# Nanobody substitutions at the interface with a bacterial SH3 domain

The target was a bacterial SH3 domain from *Micromonospora narathiwatensis*.

Target sequence: MPNLDDGYDSVLGAGSTGLALRTGPHVSCGLILRIPEGRIVGLQCYQQGDVVNQVPTWSAVNFQGNPGWVSDAYLKRGGSYDYCGDEGW

Starting nanobody, numbered sequentially along the chain: QVKLEESGGGLVQAGGSLRLSCAASGSTINKYFLGWFRQAPGKEREFVADINPKATVTYYADSVKGRFTIYRDNYKNTVYLQMNSLKPEDTAVYYCNALRISRFENYWGQGTQVTVSS

Folding the sequences together gives this model.
Amino acid sequence: MPNLDDGYDSVLGAGSTGLALRTGPHVSCGLILRIPEGRIVGLQCYQQGDVVNQVPTWSAVNFQGNPGWVSDAYLKRGGSYDYCGDEGW
Amino acid sequence: QVKLEESGGGLVQAGGSLRLSCAASGSTINKYFLGWFRQAPGKEREFVADINPKATVTYYADSVKGRFTIYRDNYKNTVYLQMNSLKPEDTAVYYCNALRISRFENYWGQGTQVTVSS
């Protein structure tokens, strides 16, 4: 059976604007870059942040050597399933 | 805290291969993004490759795509960089990096010299 979290996701629903990669899990955090629709990101963990499109969680990701946070609202698989605040994190 | 120690650097002829290793101690690295950067004399440090915690996504700088492979062994607490088809332009000090964004942890090794002769 496949793993519950394969450690990656792709951008879905961000349209031509792309998915904001930010310095933290809030819409007020600085914008690093925008990840184009369909692109793959490497996941690290998830944490609560600002609610975006009814989704309260954000994933810590890496895109092409750029670490940061994205809203799970625009990740095809819903982002990371590994909570950032667990003791092993 | 995480300590990173690179090894495997050295002098190699163009077209040759080297494998760099970066052993971590102090904590397990299974939840970190792991990466390699390099700095040549007179240049800024540049990204070479990285790999996510579950080893399902890798990224490479354009200059090394198809020649370098990053991989990790979480059991050995180690990340590797296999460097094939080496060019003189690959000459640099190579640095290992471990990053855990949510904890604001960003660790660097001391670097290992790679010198590619023509």

All structures and effects on binding described here were computed, and none has been tested experimentally.

## CDR3 and the target's central strands

The first step, R to D at position 100 in CDR3, was predicted to boost binding greatly. The arginine had only grazed target Q44 and G88, whereas the aspartate hydrogen-bonded to Q44. Binder I101 also reached target V61, although some contacts elsewhere lapsed. The shorter side chain probably placed its hydrogen-bond acceptors within better reach of the Q44 amide. This variant became the working design.

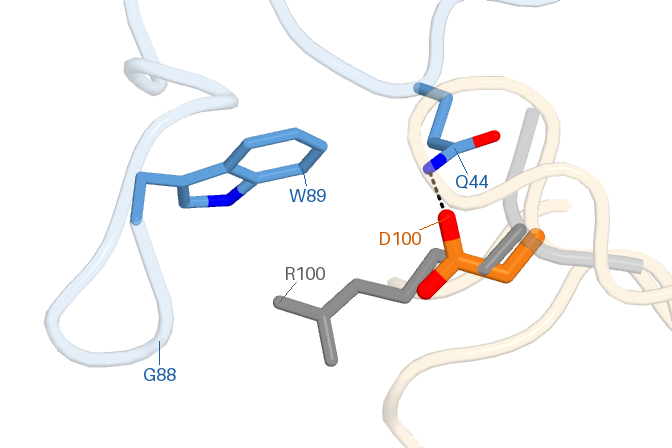
R to D at position 100 near target Q44, G88 and W89, with the old side chain gray, the new one orange and target residues blue. The close-ups each come from a single predicted structure, whose polar contacts are dashed; the text goes by what most predictions agree on, which may be fewer bonds.

Next door, I to Y at position 101 was predicted to destabilize the complex severely. The isoleucine had hydrogen-bonded through its backbone to target Q44 and rested against A60, V61, P67 and W69. Tyrosine gave no reliable binding arrangement, perhaps because its ring was too large for this nonpolar patch. I101 was retained.

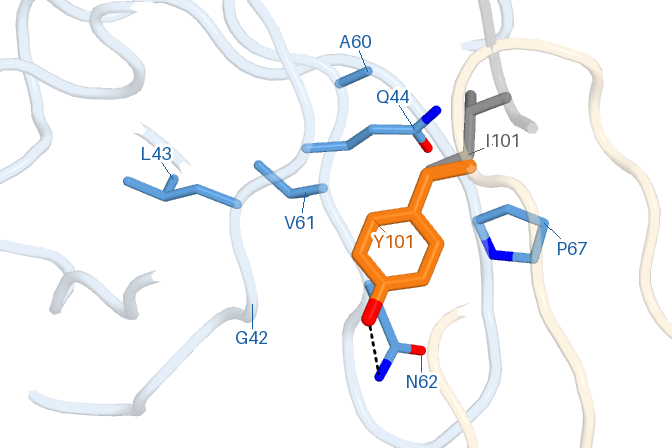
I to Y at position 101, with target Q44, A60, V61 and P67.

A large predicted loss of binding followed L to K at position 99. Both side chains lay against target P67, and hydrogen bonds even formed elsewhere, so the contacts did not explain the result. A charged group may have been costly beside the nonpolar proline ring, and leucine stayed.

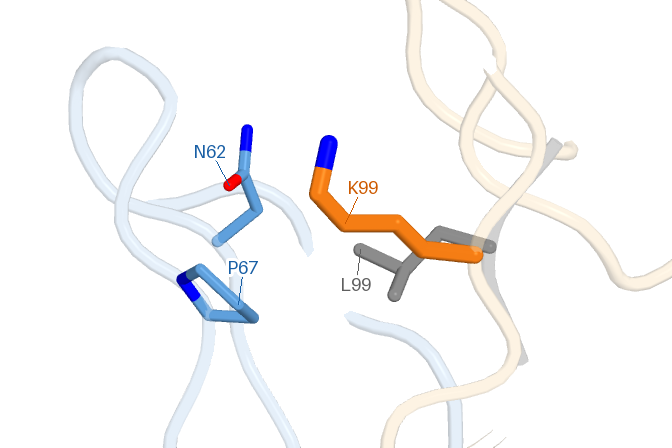
L to K at position 99, with target N62 and P67.

## CDR1 and CDR2 along the target's strands and terminal loops

Three substitutions came together next: N to H at position 30 and Y to F at position 32 in CDR1, and P to N at position 53 in CDR2. They were predicted to diminish binding and were discarded. H30 only brushed target W89, and position 32 made no consistent contact with either side chain. P53 had rested against target Q44, while asparagine merely skimmed L43. Losing the proline's contact and rigidity was a possible cause, but it was not tested separately.

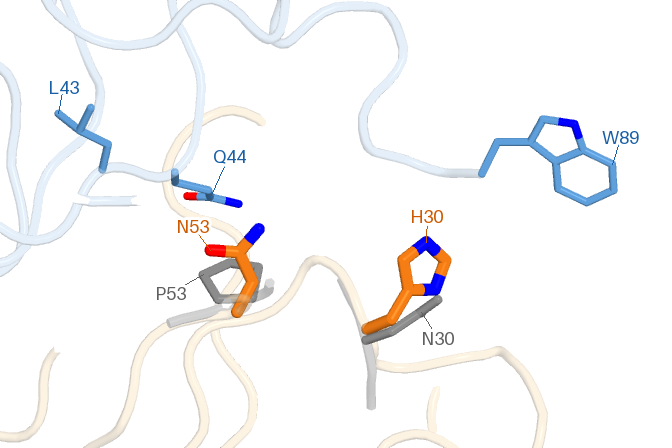
P to N at position 53 and N to H at position 30, with target L43, Q44 and W89.

Combining F to L at position 33, T to N at position 56 and D to V at position 100 was predicted to destabilize the complex strongly. The variant could not be placed reliably on the target, and it was dropped. Binder F33 had covered target G42, L43, Q44 and N62, while T56 had made only glancing contacts. Leucine offered less surface than the ring, and valine could not reproduce the side-chain hydrogen bond from D100 to target Q44. Either loss may have contributed.

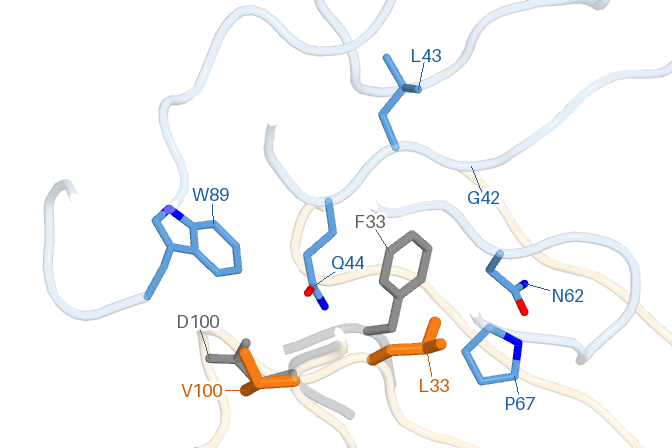
F to L at position 33 and D to V at position 100, with target G42, L43, Q44 and N62.

The next step joined N to H at position 30, K to R at position 31 and N to S at position 52, and was predicted to boost binding. Neither CDR1 position had held a consistent contact in the working design. Now H30 and R31 both lay against target W89, with H30 hydrogen-bonding to its backbone. R31 also bonded to the backbone of target C84 and, through its own backbone, to Q44.

Serine gave up the hydrogen bond from binder N52 to the target G7 backbone, but binder T56 gained one there, and binder K54 added a salt bridge and a backbone bond to target D5. A firmer hold on both ends of the target chain plausibly explained the gain, though no single substitution could be credited. All three entered the working design.

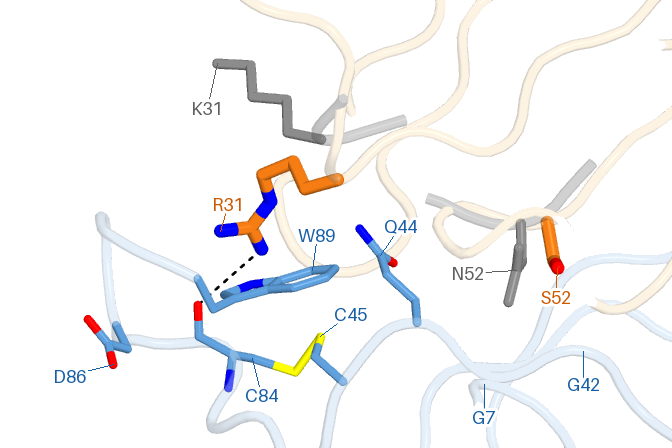
K to R at position 31 and N to S at position 52, with target G7, Q44, C84 and W89.

Binding was predicted to diminish sharply with K to Y at position 54. The lysine had formed salt bridges with target D5 and D82, bonded to the D5 backbone and touched G7. Tyrosine kept only a hydrogen bond to D82. A neutral ring presumably suited this acidic site poorly, and lysine remained.

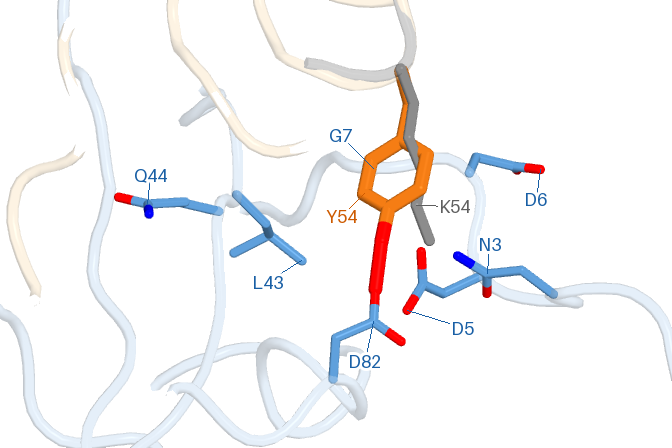
K to Y at position 54, with target D5, G7 and D82.

## The central strands and their neighboring loops

Together, F to N at position 33, D to Q at position 100 and I to Q at position 101 were predicted to destabilize the complex greatly. No dependable arrangement emerged, and the set was rejected. Polar amides had replaced both the ring over target G42, Q44, V61 and N62 and the isoleucine beside it, which probably removed much of the nonpolar contact. The effect of glutamine at position 100 could not be separated.

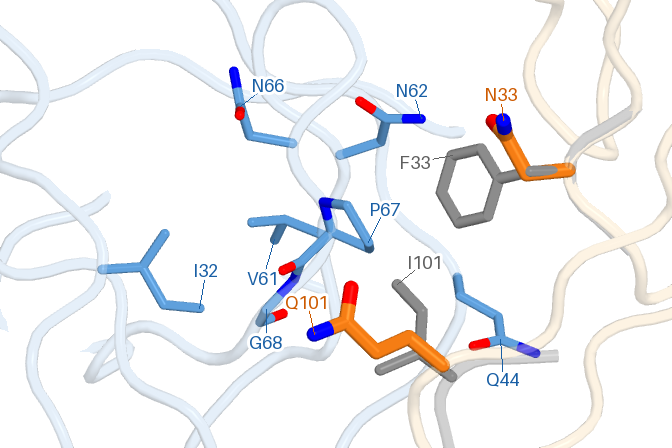
I to Q at position 101 and F to N at position 33, laid onto the earlier design's pose, with target Q44, V61, N62 and P67.

A steep fall in predicted binding accompanied R to K at position 31, V to R at position 57 and D to N at position 100. K31 still touched target W89 but lacked the arginine's hydrogen bonds. In CDR2, R57 bonded through its backbone to target Y8 but lost the valine's contact with G42. N100 preserved the bond to target Q44. The nanobody shifted, and binder H30 and K54 lost their backbone bonds to target W89 and D5, suggesting a poorer fit at both edges. None of the three was kept.

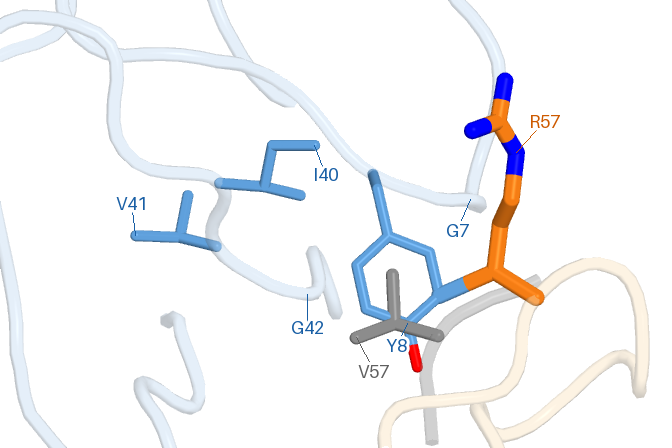
V to R at position 57, with target G7, Y8 and G42.

On its own, F to Y at position 33 was predicted to destabilize the complex markedly. Tyrosine stayed against target G42 and hydrogen-bonded to the L43 backbone, but lost contact with Q44, V61 and N62. The nanobody moved, and binder H30 and R31 lost their hydrogen bonds. The site apparently could not take the added hydroxyl without rearranging, so phenylalanine was retained.

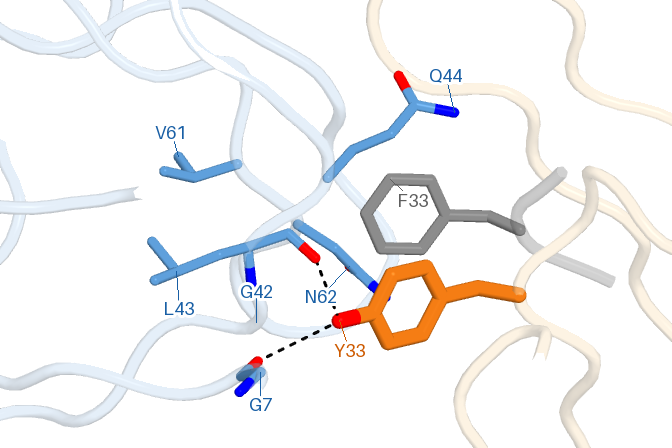
F to Y at position 33, with target G42, L43, Q44, V61 and N62.

The conservative substitution R to K at position 103, in CDR3, was predicted to diminish binding. Both residues only skimmed target C84 and E87, so their own contacts offered no explanation, although binder H30 lost its bond to target W89. Arginine stayed.

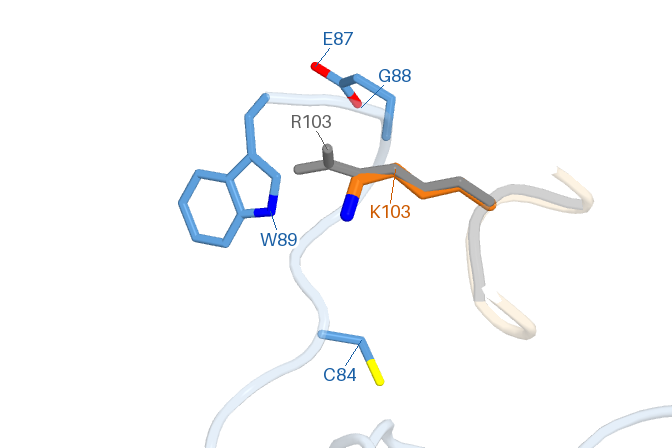
R to K at position 103, with target C84, E87 and W89.

H to R at position 30, R to K at position 31 and I to L at position 101 were jointly predicted to diminish binding greatly. Neither new CDR1 residue held the target consistently. Leucine still reached target A60, V61 and P67, but lost W69 and the backbone bond to Q44. The nanobody also shifted, separating binder K54 from target D5. Preserving general chemical character seemed insufficient at these positions, and the working design was unchanged.

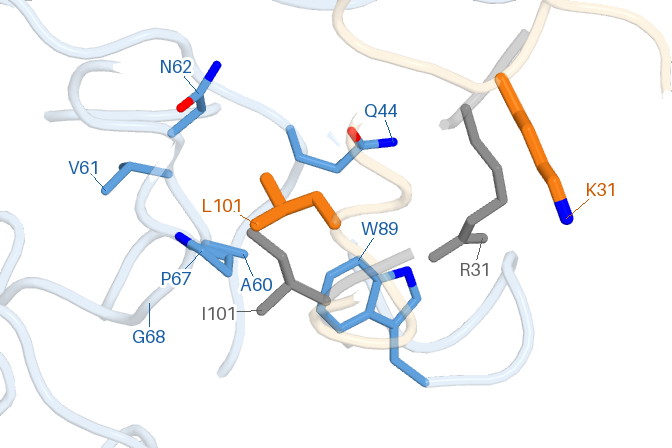
I to L at position 101 and R to K at position 31, with target Q44, V61, P67 and W89.

## The acidic loops and the nonpolar patch

With T to Q at position 56, the complex was predicted to be destabilized. The threonine had hydrogen-bonded to the backbone of target D6 and G7 and leaned against Y8. Glutamine touched D6 and G7 without those bonds, probably because its polar group sat too far from the main chain. Threonine was kept.

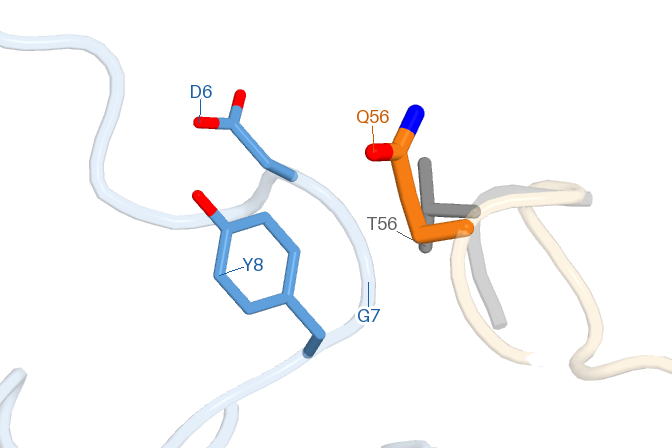
T to Q at position 56, with target D6, G7 and Y8.

The combination of P to I at position 53, D to A at position 100 and I to V at position 101 was predicted to diminish binding substantially and was set aside. I53 maintained contact with target Q44, but alanine could not replace the aspartate's hydrogen bond to it. Valine kept its backbone bond to Q44 and reached G68, while losing target V61 and W69. Binder H30, R31 and K54 also lost hydrogen bonds. The smaller CDR3 side chains may have loosened the whole interface.

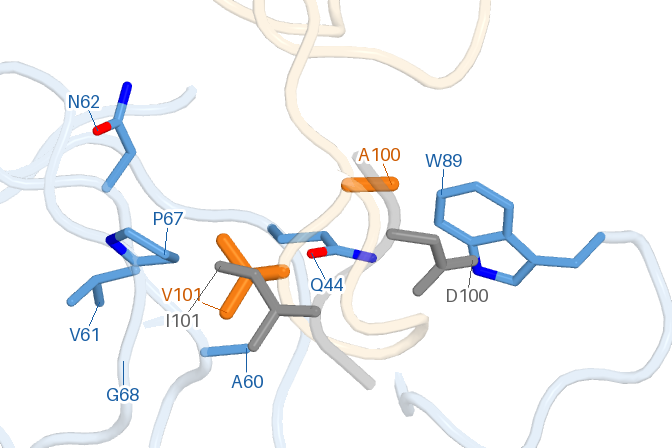
I to V at position 101 and D to A at position 100, with target Q44, V61, P67 and W89.

For K to R at position 54, the prediction was a strongly destabilized complex. Arginine preserved the salt bridges to target D5 and D82 and the bond to the D5 backbone, and added contact with D6. These contacts did not account for the loss. Since tyrosine had also fared poorly, the site may have required lysine's slender shape as well as its charge. K54 remained.

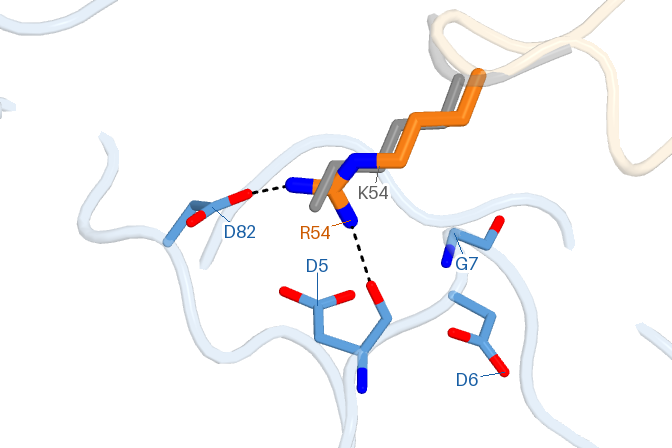
K to R at position 54, with target D5, D6, G7 and D82.

Another step combined R to H at position 31, S to R at position 52 and R to N at position 103, and was predicted to diminish binding severely. R52 formed a salt bridge with target D82 that serine could not make, and N103 reached target W89. However, H31 lost the arginine's contacts, the nanobody shifted, and binder H30, P53 and K54 each lost an interaction. The new salt bridge apparently did not offset these losses, and the variant was discarded.

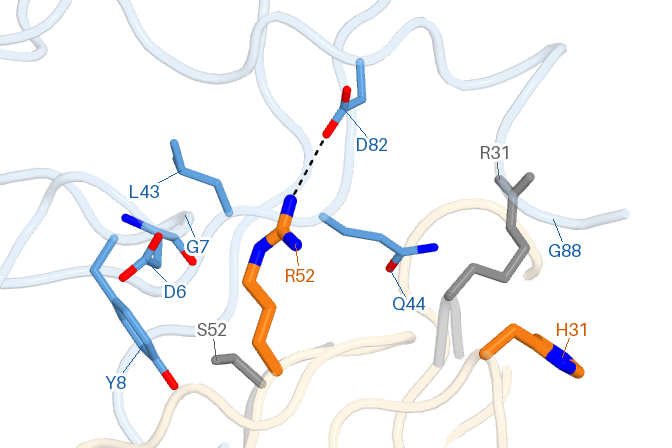
S to R at position 52 and R to H at position 31, with target G7, Q44 and D82.

T to H at position 56 was predicted to destabilize the complex. Histidine lay against target G7 and Y8 but, like glutamine, made no hydrogen bonds to the D6 and G7 backbone. This again pointed to the value of a short hydroxyl-bearing side chain, and threonine stayed.

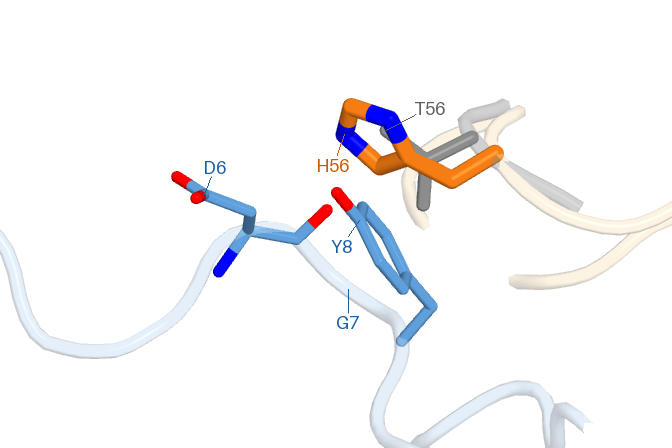
T to H at position 56, with target D6, G7 and Y8.

Predicted binding was greatly diminished by T to D at position 56, I to L at position 101 and R to K at position 103, which were not adopted. D56 and K103 made no lasting contact, and binder K54 withdrew from target D5 and G7. Leucine lost target A60, W69 and the backbone bond to Q44. The aspartate may have been repelled by target D5 and D6, though its contribution was not isolated.

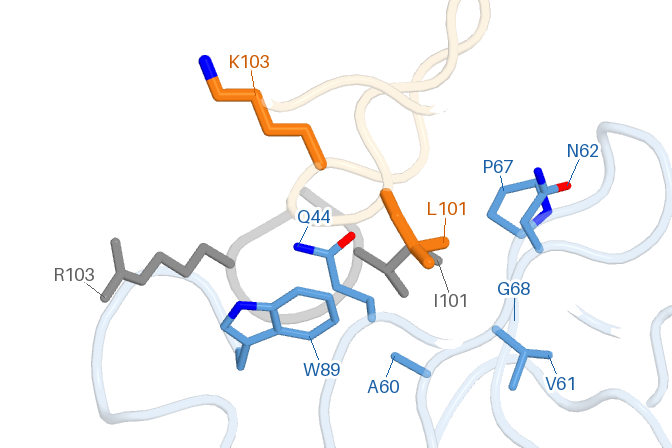
I to L at position 101 and R to K at position 103, with target Q44, A60, V61 and P67.

Tested alone, I to Q at position 101 was predicted to destabilize the complex drastically, leaving no trustworthy binding arrangement. A polar amide was probably a poor match for target A60, V61, P67 and W69. This substitution could therefore have sufficed for the loss in the earlier combination that contained it. Isoleucine was retained.

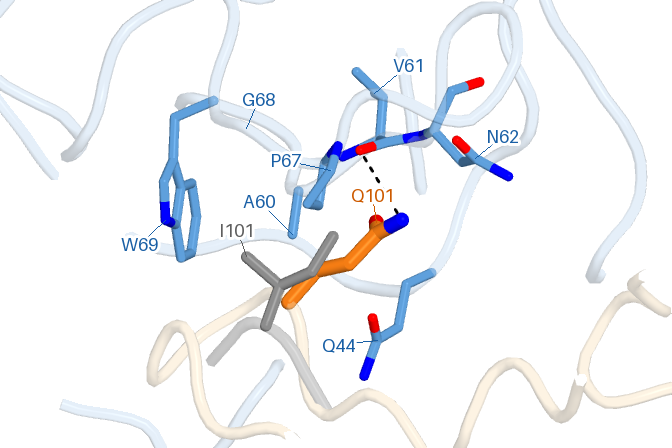
I to Q at position 101, with target A60, V61, P67 and W69.

## The assembled interface

The best design carried N to H at position 30, K to R at position 31, N to S at position 52 and R to D at position 100. Its interface was modeled with confidence, and it was predicted to bind far more strongly than the starting nanobody.

Final sequence: QVKLEESGGGLVQAGGSLRLSCAASGSTIHRYFLGWFRQAPGKEREFVADISPKATVTYYADSVKGRFTIYRDNYKNTVYLQMNSLKPEDTAVYYCNALDISRFENYWGQGTQVTVSS

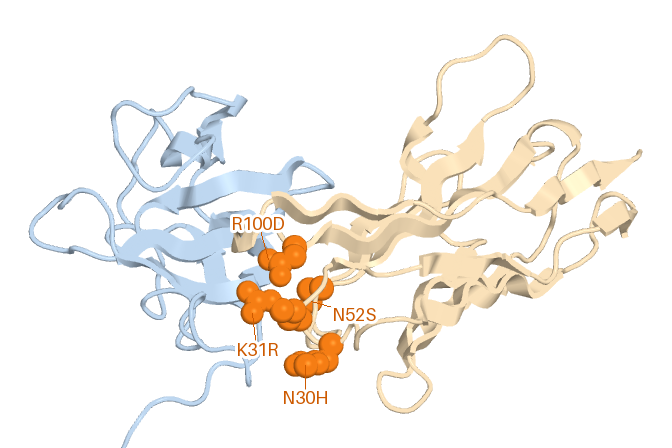
The whole final complex, with the target pale blue, the binder pale orange and side chains that differ from the start as orange spheres.

At the center, the predictions favored a phenylalanine ring at binder position 33 over target G42, Q44, V61 and N62. They favored isoleucine at 101 against target A60, V61, P67 and W69, and leucine at 99 beside P67. Target Q44 was a hub for hydrogen bonds from binder D100 and the backbone of binder residues 31, 101 and 102. Binder D50, P53, V57 and Y59 supplied further contacts, but were never varied alone.

At the edges, the predictions favored lysine at binder position 54 for target D5 and D82, and a short hydrogen-bond donor, threonine, at 56 for the D6 and G7 backbone. Binder H30 and R31 held the target's C-terminal loop around C84 and W89, with their predicted benefit seen only together with S52.

The predictions argued against tyrosine or glutamine at binder position 101, lysine at 99, an added hydroxyl at 33 and longer side chains at 56. Even swapping lysine and arginine was unfavorable at 54 and 103, and a new hydrogen bond or salt bridge did not rescue variants in which the nanobody shifted away from its established contacts.